# Substitutions in a nanobody against aminodeoxychorismate/anthranilate synthase component II

The target is aminodeoxychorismate/anthranilate synthase component II from a Bacteroidota bacterium.

Target sequence: MLLLIDNYDSFTYNLSDYFYQLEQEQLIIRNDEKDAEELSAFNFSGIVLSPGPGTPQNSGNLMKIIEYWHEKVPILGICLGHQALGCYFGAKLIKTHFPMHGKISETELKKHPMWNDIPNKINVCRYHSLAIDISKCNNITQTAVCSNDNINMAFAHKYLPIWGIQFHPEAILTEYGLQILKNWLNAFILHKK

Starting nanobody, numbered sequentially: QVQLVESGGGSVQAGGSLRLSCAASGSLDDFLELAWFRQAPGKGREGVAVIGEEIIYADAVKGRFTISQDNAKNTLYLQMNSLKPEDTAMYYCAAQRRIKYPRSRNDKEPSIYWGQGTQVTVSS

This is the structural model for those sequences.
Amino acid sequence: MLLLIDNYDSFTYNLSDYFYQLEQEQLIIRNDEKDAEELSAFNFSGIVLSPGPGTPQNSGNLMKIIEYWHEKVPILGICLGHQALGCYFGAKLIKTHFPMHGKISETELKKHPMWNDIPNKINVCRYHSLAIDISKCNNITQTAVCSNDNINMAFAHKYLPIWGIQFHPEAILTEYGLQILKNWLNAFILHKK
Amino acid sequence: QVQLVESGGGSVQAGGSLRLSCAASGSLDDFLELAWFRQAPGKGREGVAVIGEEIIYADAVKGRFTISQDNAKNTLYLQMNSLKPEDTAMYYCAAQRRIKYPRSRNDKEPSIYWGQGTQVTVSS
Repeated sequence: MLLLIDNYDSFTYNLSDYFYQLEQEQLIIRNDEKDAEELSAFNFSGIVLSPGPGTPQNSGNLMKIIEYWHEKVPILGICLGHQALGCYFGAKLIKTHFPMHGKISETELKKHPMWNDIPNKINVCRYHSLAIDISKCNNITQTAVCSNDNINMAFAHKYLPIWGIQFHPEAILTEYGLQILKNWLNAFILHKK
Repeated sequence: QVQLVESGGGSVQAGGSLRLSCAASGSLDDFLELAWFRQAPGKGREGVAVIGEEIIYADAVKGRFTISQDNAKNTLYLQMNSLKPEDTAMYYCAAQRRIKYPRSRNDKEPSIYWGQGTQVTVSS
């Protein structure tokens, strides 16, 4: 069973529906509903951190949940969740040069398992005015970048089963969104018999 | 069950204009995003424009195409100006359901509804 942390995002249940299509059971909890210790009573196979408004630090229990769980289960962070994971591992939260509310961007994908069965360039939907600078982070590596503004669009932790994606895989105009989620499940969640 | 029916396609010379319409059988408020896609012969389907919380255009059509909606008529539009031969494609209307609660096992409706498409042909 996955835990989906809802950061009060309008896309949360559409994101959940993609995981439903991938046959994943989920518990959906808002970022201020339960603290990290209350959640420890459950046996999660992984955690998904939704998009949301504002900053990682002002998102209820989000940063405390990452602190408690980051060495216990796989984590996938999307948009705000990507920023929260990045900041937890030492990234700097920055403003984009132009607000990226409502933009399709061509994203260059580096060779990495998160992009299995995906072309090395895809178009993605961006709904963010904040991003992260991971240039000084020793433990996370850039796996995607926007060609036009050089904004980090994805990262992977070097040692932990933790990925972050700045764009919205659940948005209707994001190419390969379902395949990206499938790649995370195949990498860390699904155990074949 | 939602049906989407496109209209307004046709043949036009380069520099011309067309207006595509997509009539929905239900309220447009039931959708999170409404979009136009296109598919040229021998190519994959590509996103053209979306309207939801924000309006987004593909770079290739920015400044030439305008997506809009009329909620009273449950109709999505694509105004296509300054058309180029490269715009020749089958154009599809798409509507992504607004999912507010985890779906029940009895809900077998698709997450995204698609129209049948309308052909746009732009000659030199």

All structures and binding effects here are computed, not measured.

## Step 1: p.Ile55Val/p.Ser104Gly

With p.Ile55Val/p.Ser104Gly, predicted binding is preserved. Ile55 in CDR2 and Ser104 in CDR3 only graze the target's Gly102 and Tyr20, respectively, so shortening them appears to sacrifice little. The starting design remains the reference.

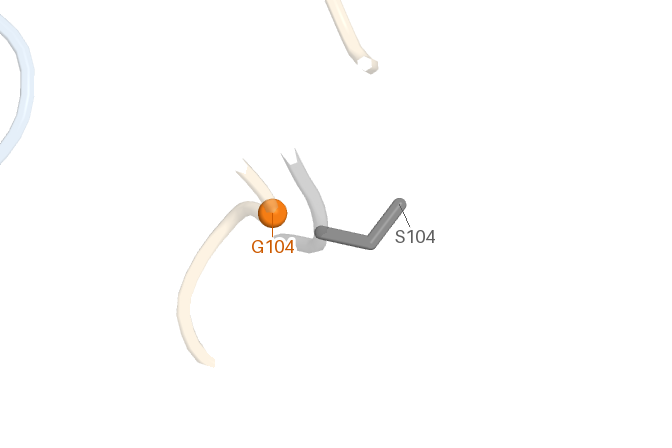
Close-up of p.Ser104Gly, with old side chains gray, new ones orange and target residues blue when near enough to draw (none here). Each close-up shows one of several predicted models, with close polar atoms joined by dashes; the description keeps to bonds found in a majority of the models.

## Step 2: p.Val50Pro/p.Tyr57Trp/p.Ile99Thr

Once p.Val50Pro/p.Tyr57Trp/p.Ile99Thr is introduced, the binder is predicted to bind far more loosely. In the reference, Val50 in CDR2 packs against target Ile172 and Leu173, and Ile99 in CDR3 against target Tyr13, Asn14 and Asp17. Proline may distort the backbone, but the variant cannot be placed reliably on the target, leaving the cause open.

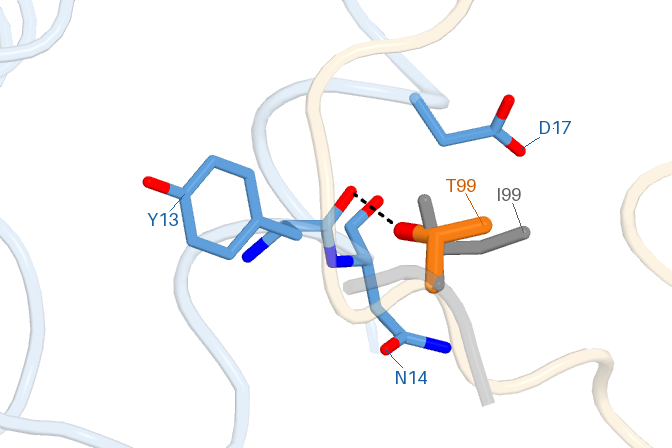
p.Ile99Thr beside target Tyr13, Asn14 and Asp17.

## Step 3: p.Asp107Asn

Applied to this binder, p.Asp107Asn is predicted to be neutral. Neither side chain at this CDR3 position makes lasting contact with the target, which probably explains why removing the charge matters little.

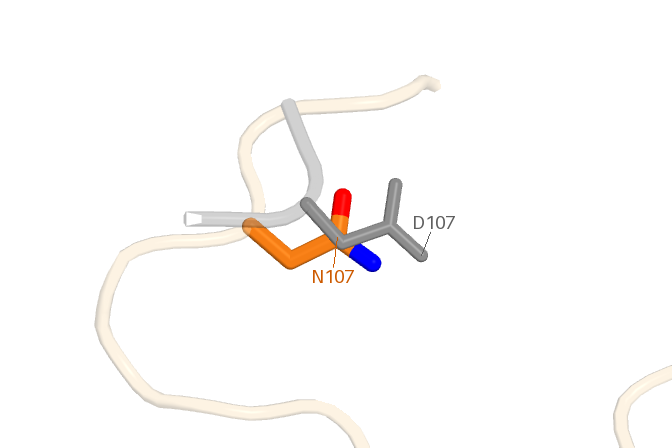
p.Asp107Asn, with no target residue near enough to draw.

## Step 4: p.Ala35Leu/p.Asp59Tyr/p.Arg103Tyr

For p.Ala35Leu/p.Asp59Tyr/p.Arg103Tyr, computed binding shows a large loss relative to the reference. Tyrosine cannot reproduce the salt bridge from CDR3's Arg103 to target Asp17, and leucine may crowd target Ile172 where CDR1's Ala35 fits. Asp59 has no steady partner to lose. No dependable complex emerges to test these explanations.

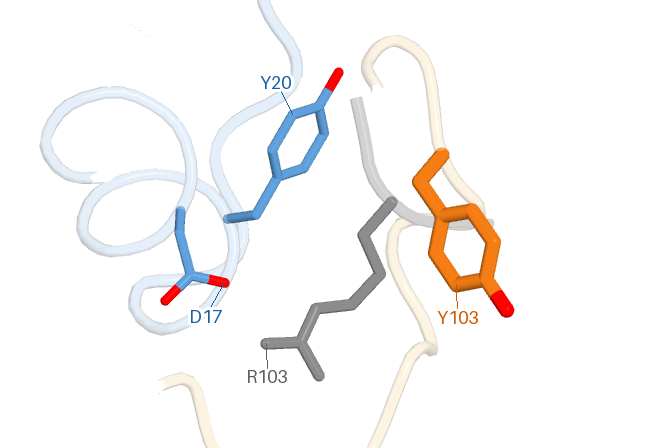
p.Arg103Tyr beside target Asp17 and Tyr20.

## Step 5: p.Val50Ile/p.Glu54Gln/p.Ser111Asn

The p.Val50Ile/p.Glu54Gln/p.Ser111Asn variant's predicted grip is looser than before. Ile50 keeps valine's partners, while Gln54 in CDR2 retains a hydrogen bond to the target's Gly102 backbone but loses packing. Replacing Ser111 in CDR3 keeps the hydrogen bond to target Asp17 and trades the one to Gln21 for packing on Tyr18. The binder's Glu33 also loses its bond to the target's Ile172 backbone.

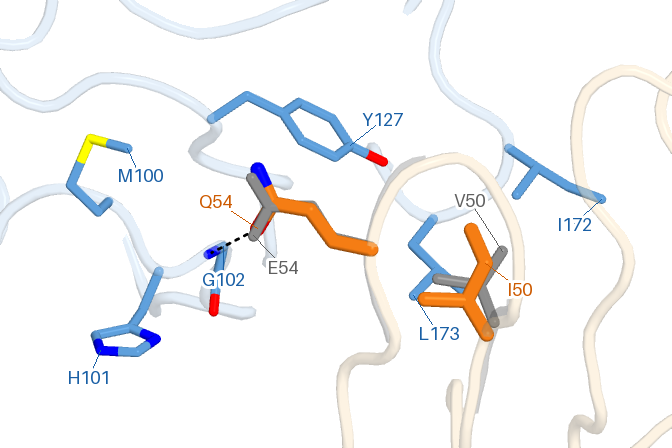
p.Glu54Gln and p.Val50Ile with target His101, Gly102, Ile172 and Leu173.

## Step 6: p.Glu54Gln

Assessed alone, p.Glu54Gln is predicted to perform like the reference. Glutamine hydrogen-bonds to the backbone of target Met100 and Gly102 and packs against His101 and Tyr127. Backbone bonding needs no charge, and the previous loss therefore probably involves position 50 or 111.

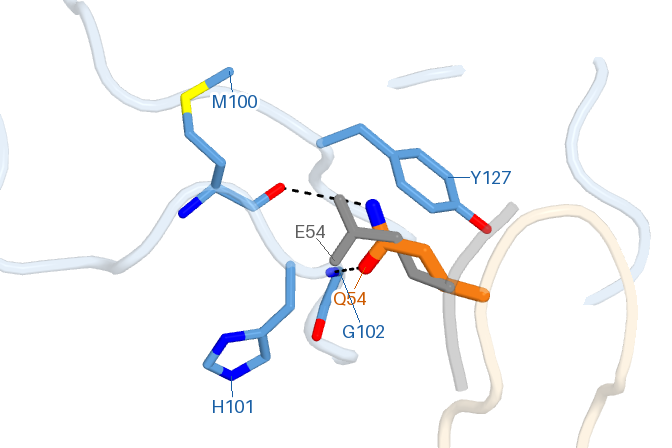
p.Glu54Gln among target Met100, His101, Gly102 and Tyr127.

## Step 7: p.Tyr57Glu

Mutant p.Tyr57Glu leaves modelled binding essentially unchanged. Both side chains merely brush target Ile104, suggesting that this CDR2 position is too peripheral for ring or charge to matter.

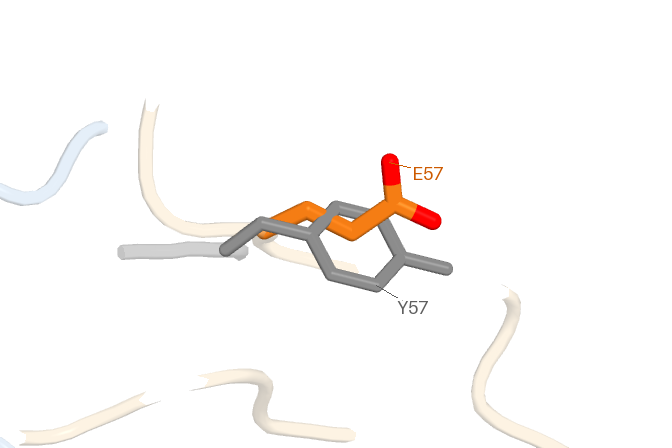
p.Tyr57Glu, with no target residue near enough to draw.

## Step 8: p.Gln96Arg/p.Pro102Leu

With p.Gln96Arg/p.Pro102Leu in place, the binder is expected to bind more tightly. In CDR3, Arg96 keeps glutamine's contacts with target Glu170 and Ile172, while its longer chain reaches Asn14 and hydrogen-bonds to Tyr18. Leu102 exchanges proline's contact with target Tyr13 for Gln26 and Ile28. This wider reach may offset hydrogen bonds lost at binder positions 33, 54 and 99. The variant becomes the reference.

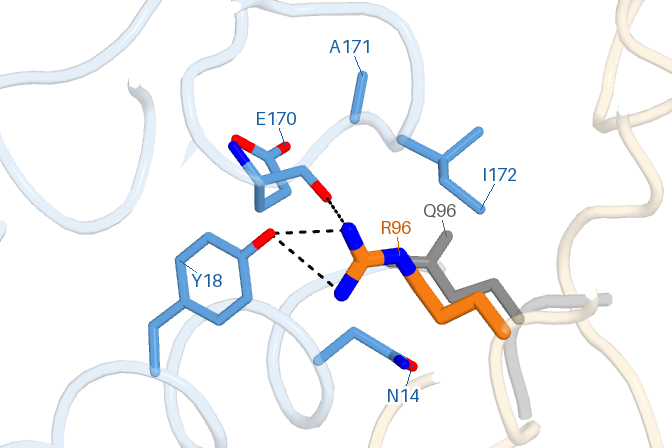
p.Gln96Arg with target Asn14, Tyr18, Glu170 and Ile172.

## Step 9: p.Leu32Ser

The substitution p.Leu32Ser is predicted to benefit binding. Leu32 in CDR1 packs against target Phe11 and Asn14, which serine only skims. Elsewhere, the binder's Asp107 backbone gains a hydrogen bond to target Tyr20, while Arg96 and Arg97 lose contacts. These shifts do not clearly explain the gain. Ser32 joins the reference.

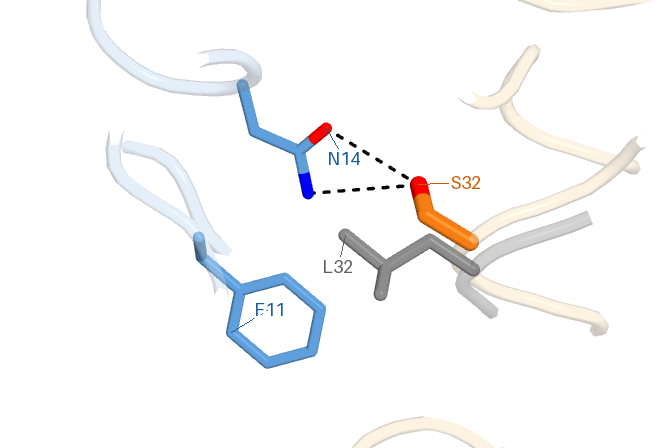
p.Leu32Ser beside target Phe11 and Asn14.

## Step 10: p.Glu53Leu/p.Leu102Pro

Binding computed for p.Glu53Leu/p.Leu102Pro is on a par with the reference. In CDR2, Leu53 gives up glutamate's hydrogen bond to target Ser10 and lies against Phe11 and Tyr127, while Pro102 returns to target Tyr13. Both substitutions may be neutral, or they may cancel. Neither is kept.

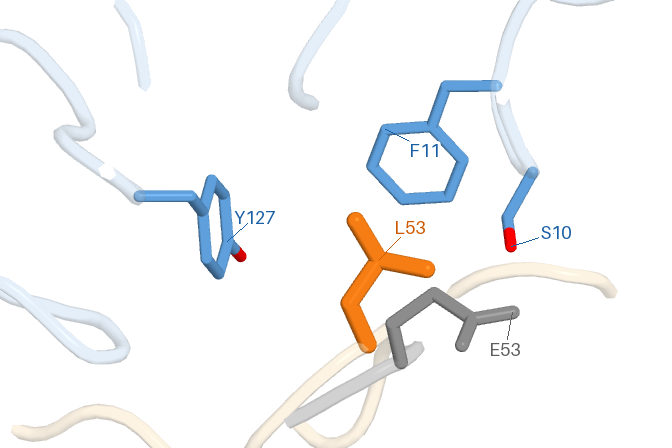
p.Glu53Leu with target Ser10, Phe11 and Tyr127.

## Step 11: p.Leu102Ala/p.Ser111Ala

The modelled hold of p.Leu102Ala/p.Ser111Ala on the target is weaker than before. Ala102 is too short to retain leucine's packing against target Gln26 and Ile28, and Ala111 lacks the hydroxyl that bonds to target Asp17 and Gln21. Either loss could be responsible.

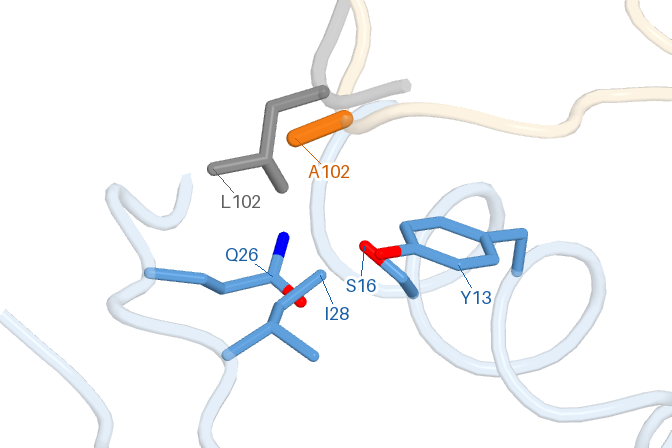
p.Leu102Ala near target Tyr13, Gln26 and Ile28.

## Step 12: p.Ser32Asp/p.Tyr101Trp/p.Asp107Tyr

With p.Ser32Asp/p.Tyr101Trp/p.Asp107Tyr, the binder is predicted to underperform the reference badly. Asp32 engages target Phe11 and Asn14, but Trp101 loses tyrosine's faint contact with target Tyr13, and Tyr107 packs on target Tyr20 in place of a hydrogen bond. The binder's Arg103 leaves both Tyr20 and Asp17, with Arg97 taking over the salt bridge. The added bulk may be rearranging CDR3 unfavorably.

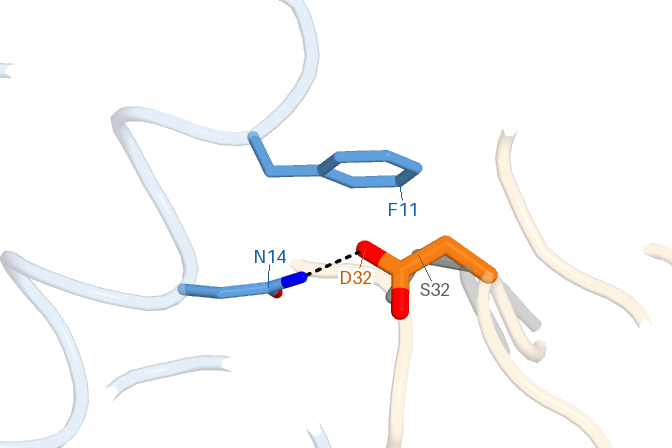
p.Ser32Asp beside target Phe11 and Asn14.

## Step 13: p.Ile56Glu/p.Ile99Glu

In mutant p.Ile56Glu/p.Ile99Glu, predicted binding is greatly diminished. Ile56 in CDR2 covers target Gly102, Lys103, Ile104 and Tyr127, whereas glutamate lets go of Ile104 and Tyr127. Glu99 keeps its neighbors but brings a negative charge close to target Asp17. Lost hydrophobic packing and repulsion are both plausible causes.

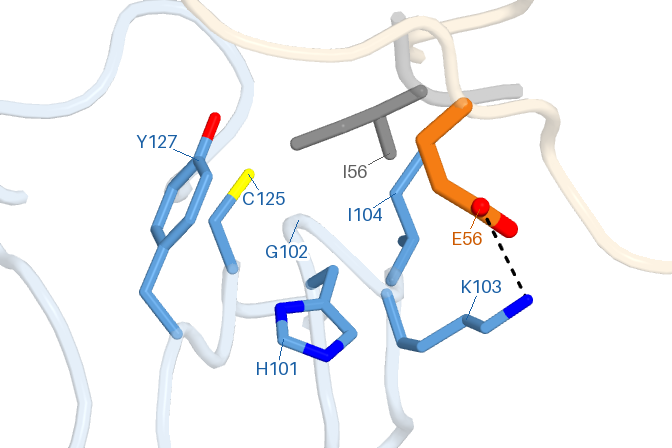
p.Ile56Glu with target Gly102, Lys103, Ile104 and Tyr127.

## Step 14: p.Tyr57Trp/p.Arg96Asp/p.Ser111Thr

Once it carries p.Tyr57Trp/p.Arg96Asp/p.Ser111Thr, the binder is expected to bind much more loosely. Trp57 stays peripheral, and Thr111 preserves serine's hydrogen bonds. Suspicion falls on the short, acidic Asp96, which contacts target Asn14 and Ile172 but loses arginine's bonds to Tyr18 and the Glu170 backbone.

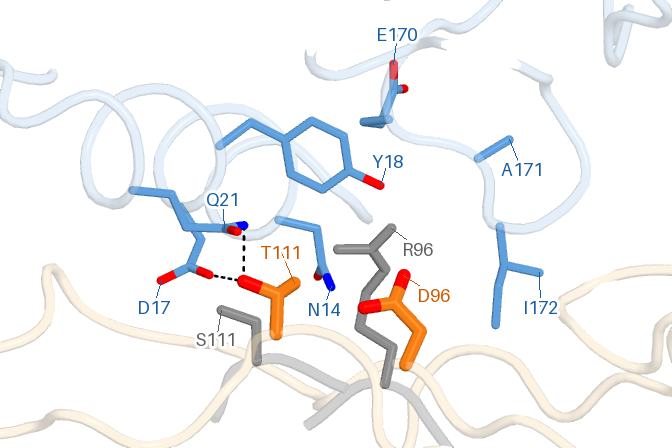
p.Arg96Asp and p.Ser111Thr with target Asn14, Asp17, Tyr18, Gln21, Glu170 and Ile172.

## Step 15: p.Glu53Leu/p.Ala58Val/p.Ile99Leu

Together, p.Glu53Leu/p.Ala58Val/p.Ile99Leu are predicted to be beneficial. Leu53 again trades the bond to target Ser10 for a place against the Phe11 and Tyr127 rings. Val58 packs on target Ile104, which alanine scarcely reaches, while Leu99 keeps target Asp17 but leaves Tyr13. Fuller hydrophobic contact by CDR2 is a likely explanation, though no substitution is isolated. All three enter the reference.

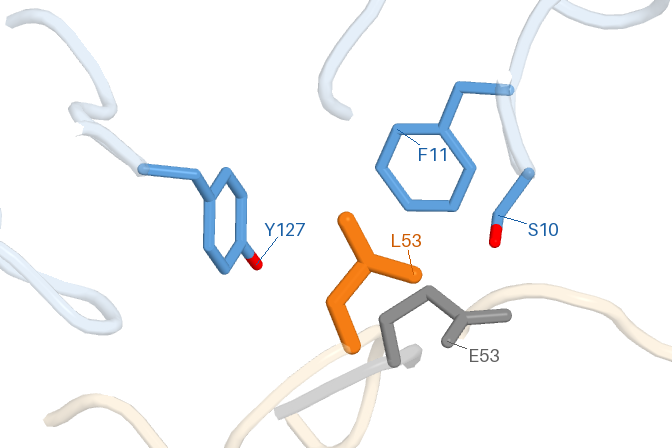
p.Glu53Leu with target Ser10, Phe11 and Tyr127.

## Step 16: p.Leu53Gly/p.Leu102Tyr

For p.Leu53Gly/p.Leu102Tyr, the computed result is a large loss against the reference. Glycine removes the packing on target Phe11 and Tyr127 and may loosen CDR2. Tyr102 leaves target Ile28, lying against Tyr20 and Gln26 and bonding to the Gln24 backbone. Its new contacts evidently do not rescue the pair.

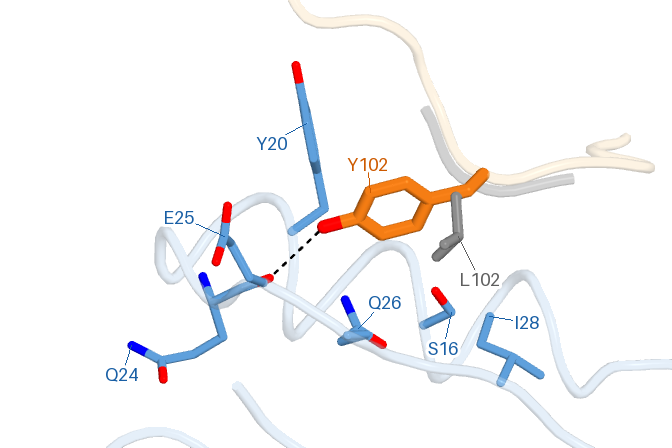
p.Leu102Tyr near target Tyr20, Gln24, Gln26 and Ile28.

## Step 17: p.Arg96His/p.Leu99Tyr/p.Asp107Glu

The predicted grip of p.Arg96His/p.Leu99Tyr/p.Asp107Glu is looser than the reference's. His96 still packs on target Tyr18 but lacks arginine's hydrogen bonds, and Glu107 loses the backbone bond to target Tyr20. Tyr99 adds bonds to target Asn14 and Asp17, apparently too little to compensate, as binder residues 33, 50 and 54 also shed packing.

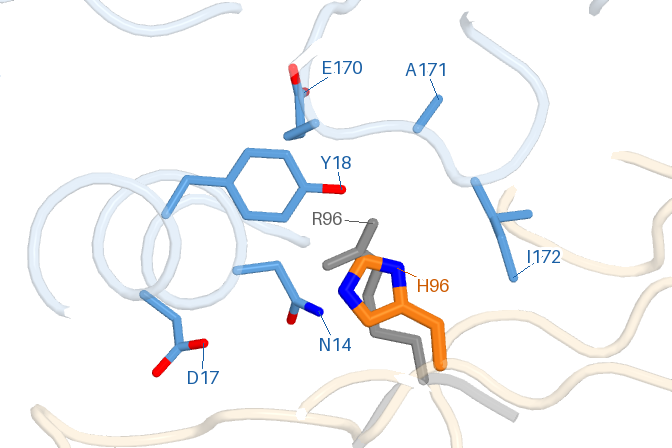
p.Arg96His with target Asn14, Tyr18 and Glu170.

## What the target favors

The best design, from step 15, carries p.Leu32Ser/p.Glu53Leu/p.Ala58Val/p.Gln96Arg/p.Ile99Leu/p.Pro102Leu. It is predicted to bind far better than the start, with a confidently modelled interface.

Final sequence: QVQLVESGGGSVQAGGSLRLSCAASGSLDDFSELAWFRQAPGKGREGVAVIGLEIIYVDAVKGRFTISQDNAKNTLYLQMNSLKPEDTAMYYCAARRRLKYLRSRNDKEPSIYWGQGTQVTVSS

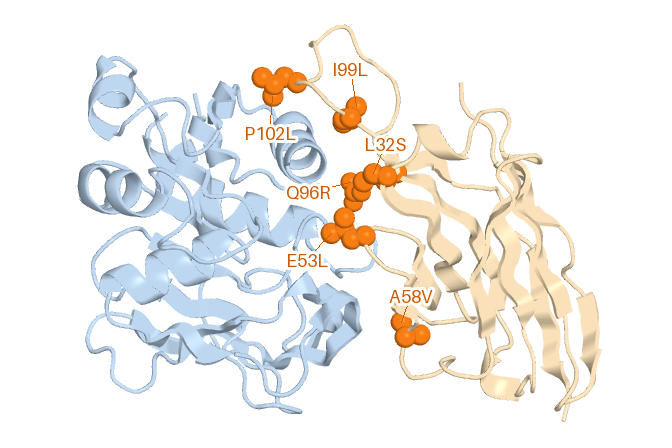
The final complex, with the target pale blue, the binder pale orange and substituted side chains as orange spheres.

The predictions favor hydrophobic cover for the target's nonpolar patches. Binder Ala35, Phe37, Val50 and Ile112 surround target Ile172, whose backbone bonds to binder Glu33. In CDR2, Leu53, Ile56 and Val58 cover target Phe11, Tyr127 and Ile104. In CDR3, Leu102 reaches target Gln26 and Ile28, although proline there is tolerated alongside Leu53.

Along the target's helix, the predictions favor well-placed polar groups: a long Arg96 reaching Tyr18 and the nearby Glu170 backbone, Arg103 pairing with Asp17, and a hydroxyl at 111 for Asp17 and Gln21. Serine outperforms leucine at binder position 32 and hydrogen-bonds to target Asn14 in the final model.

The predictions disfavor acids at binder positions 56, 96 and 99, glycine at 53, proline at 50, and losing the Arg103 salt bridge. Each of these comes from combined substitutions, so individual blame remains an inference.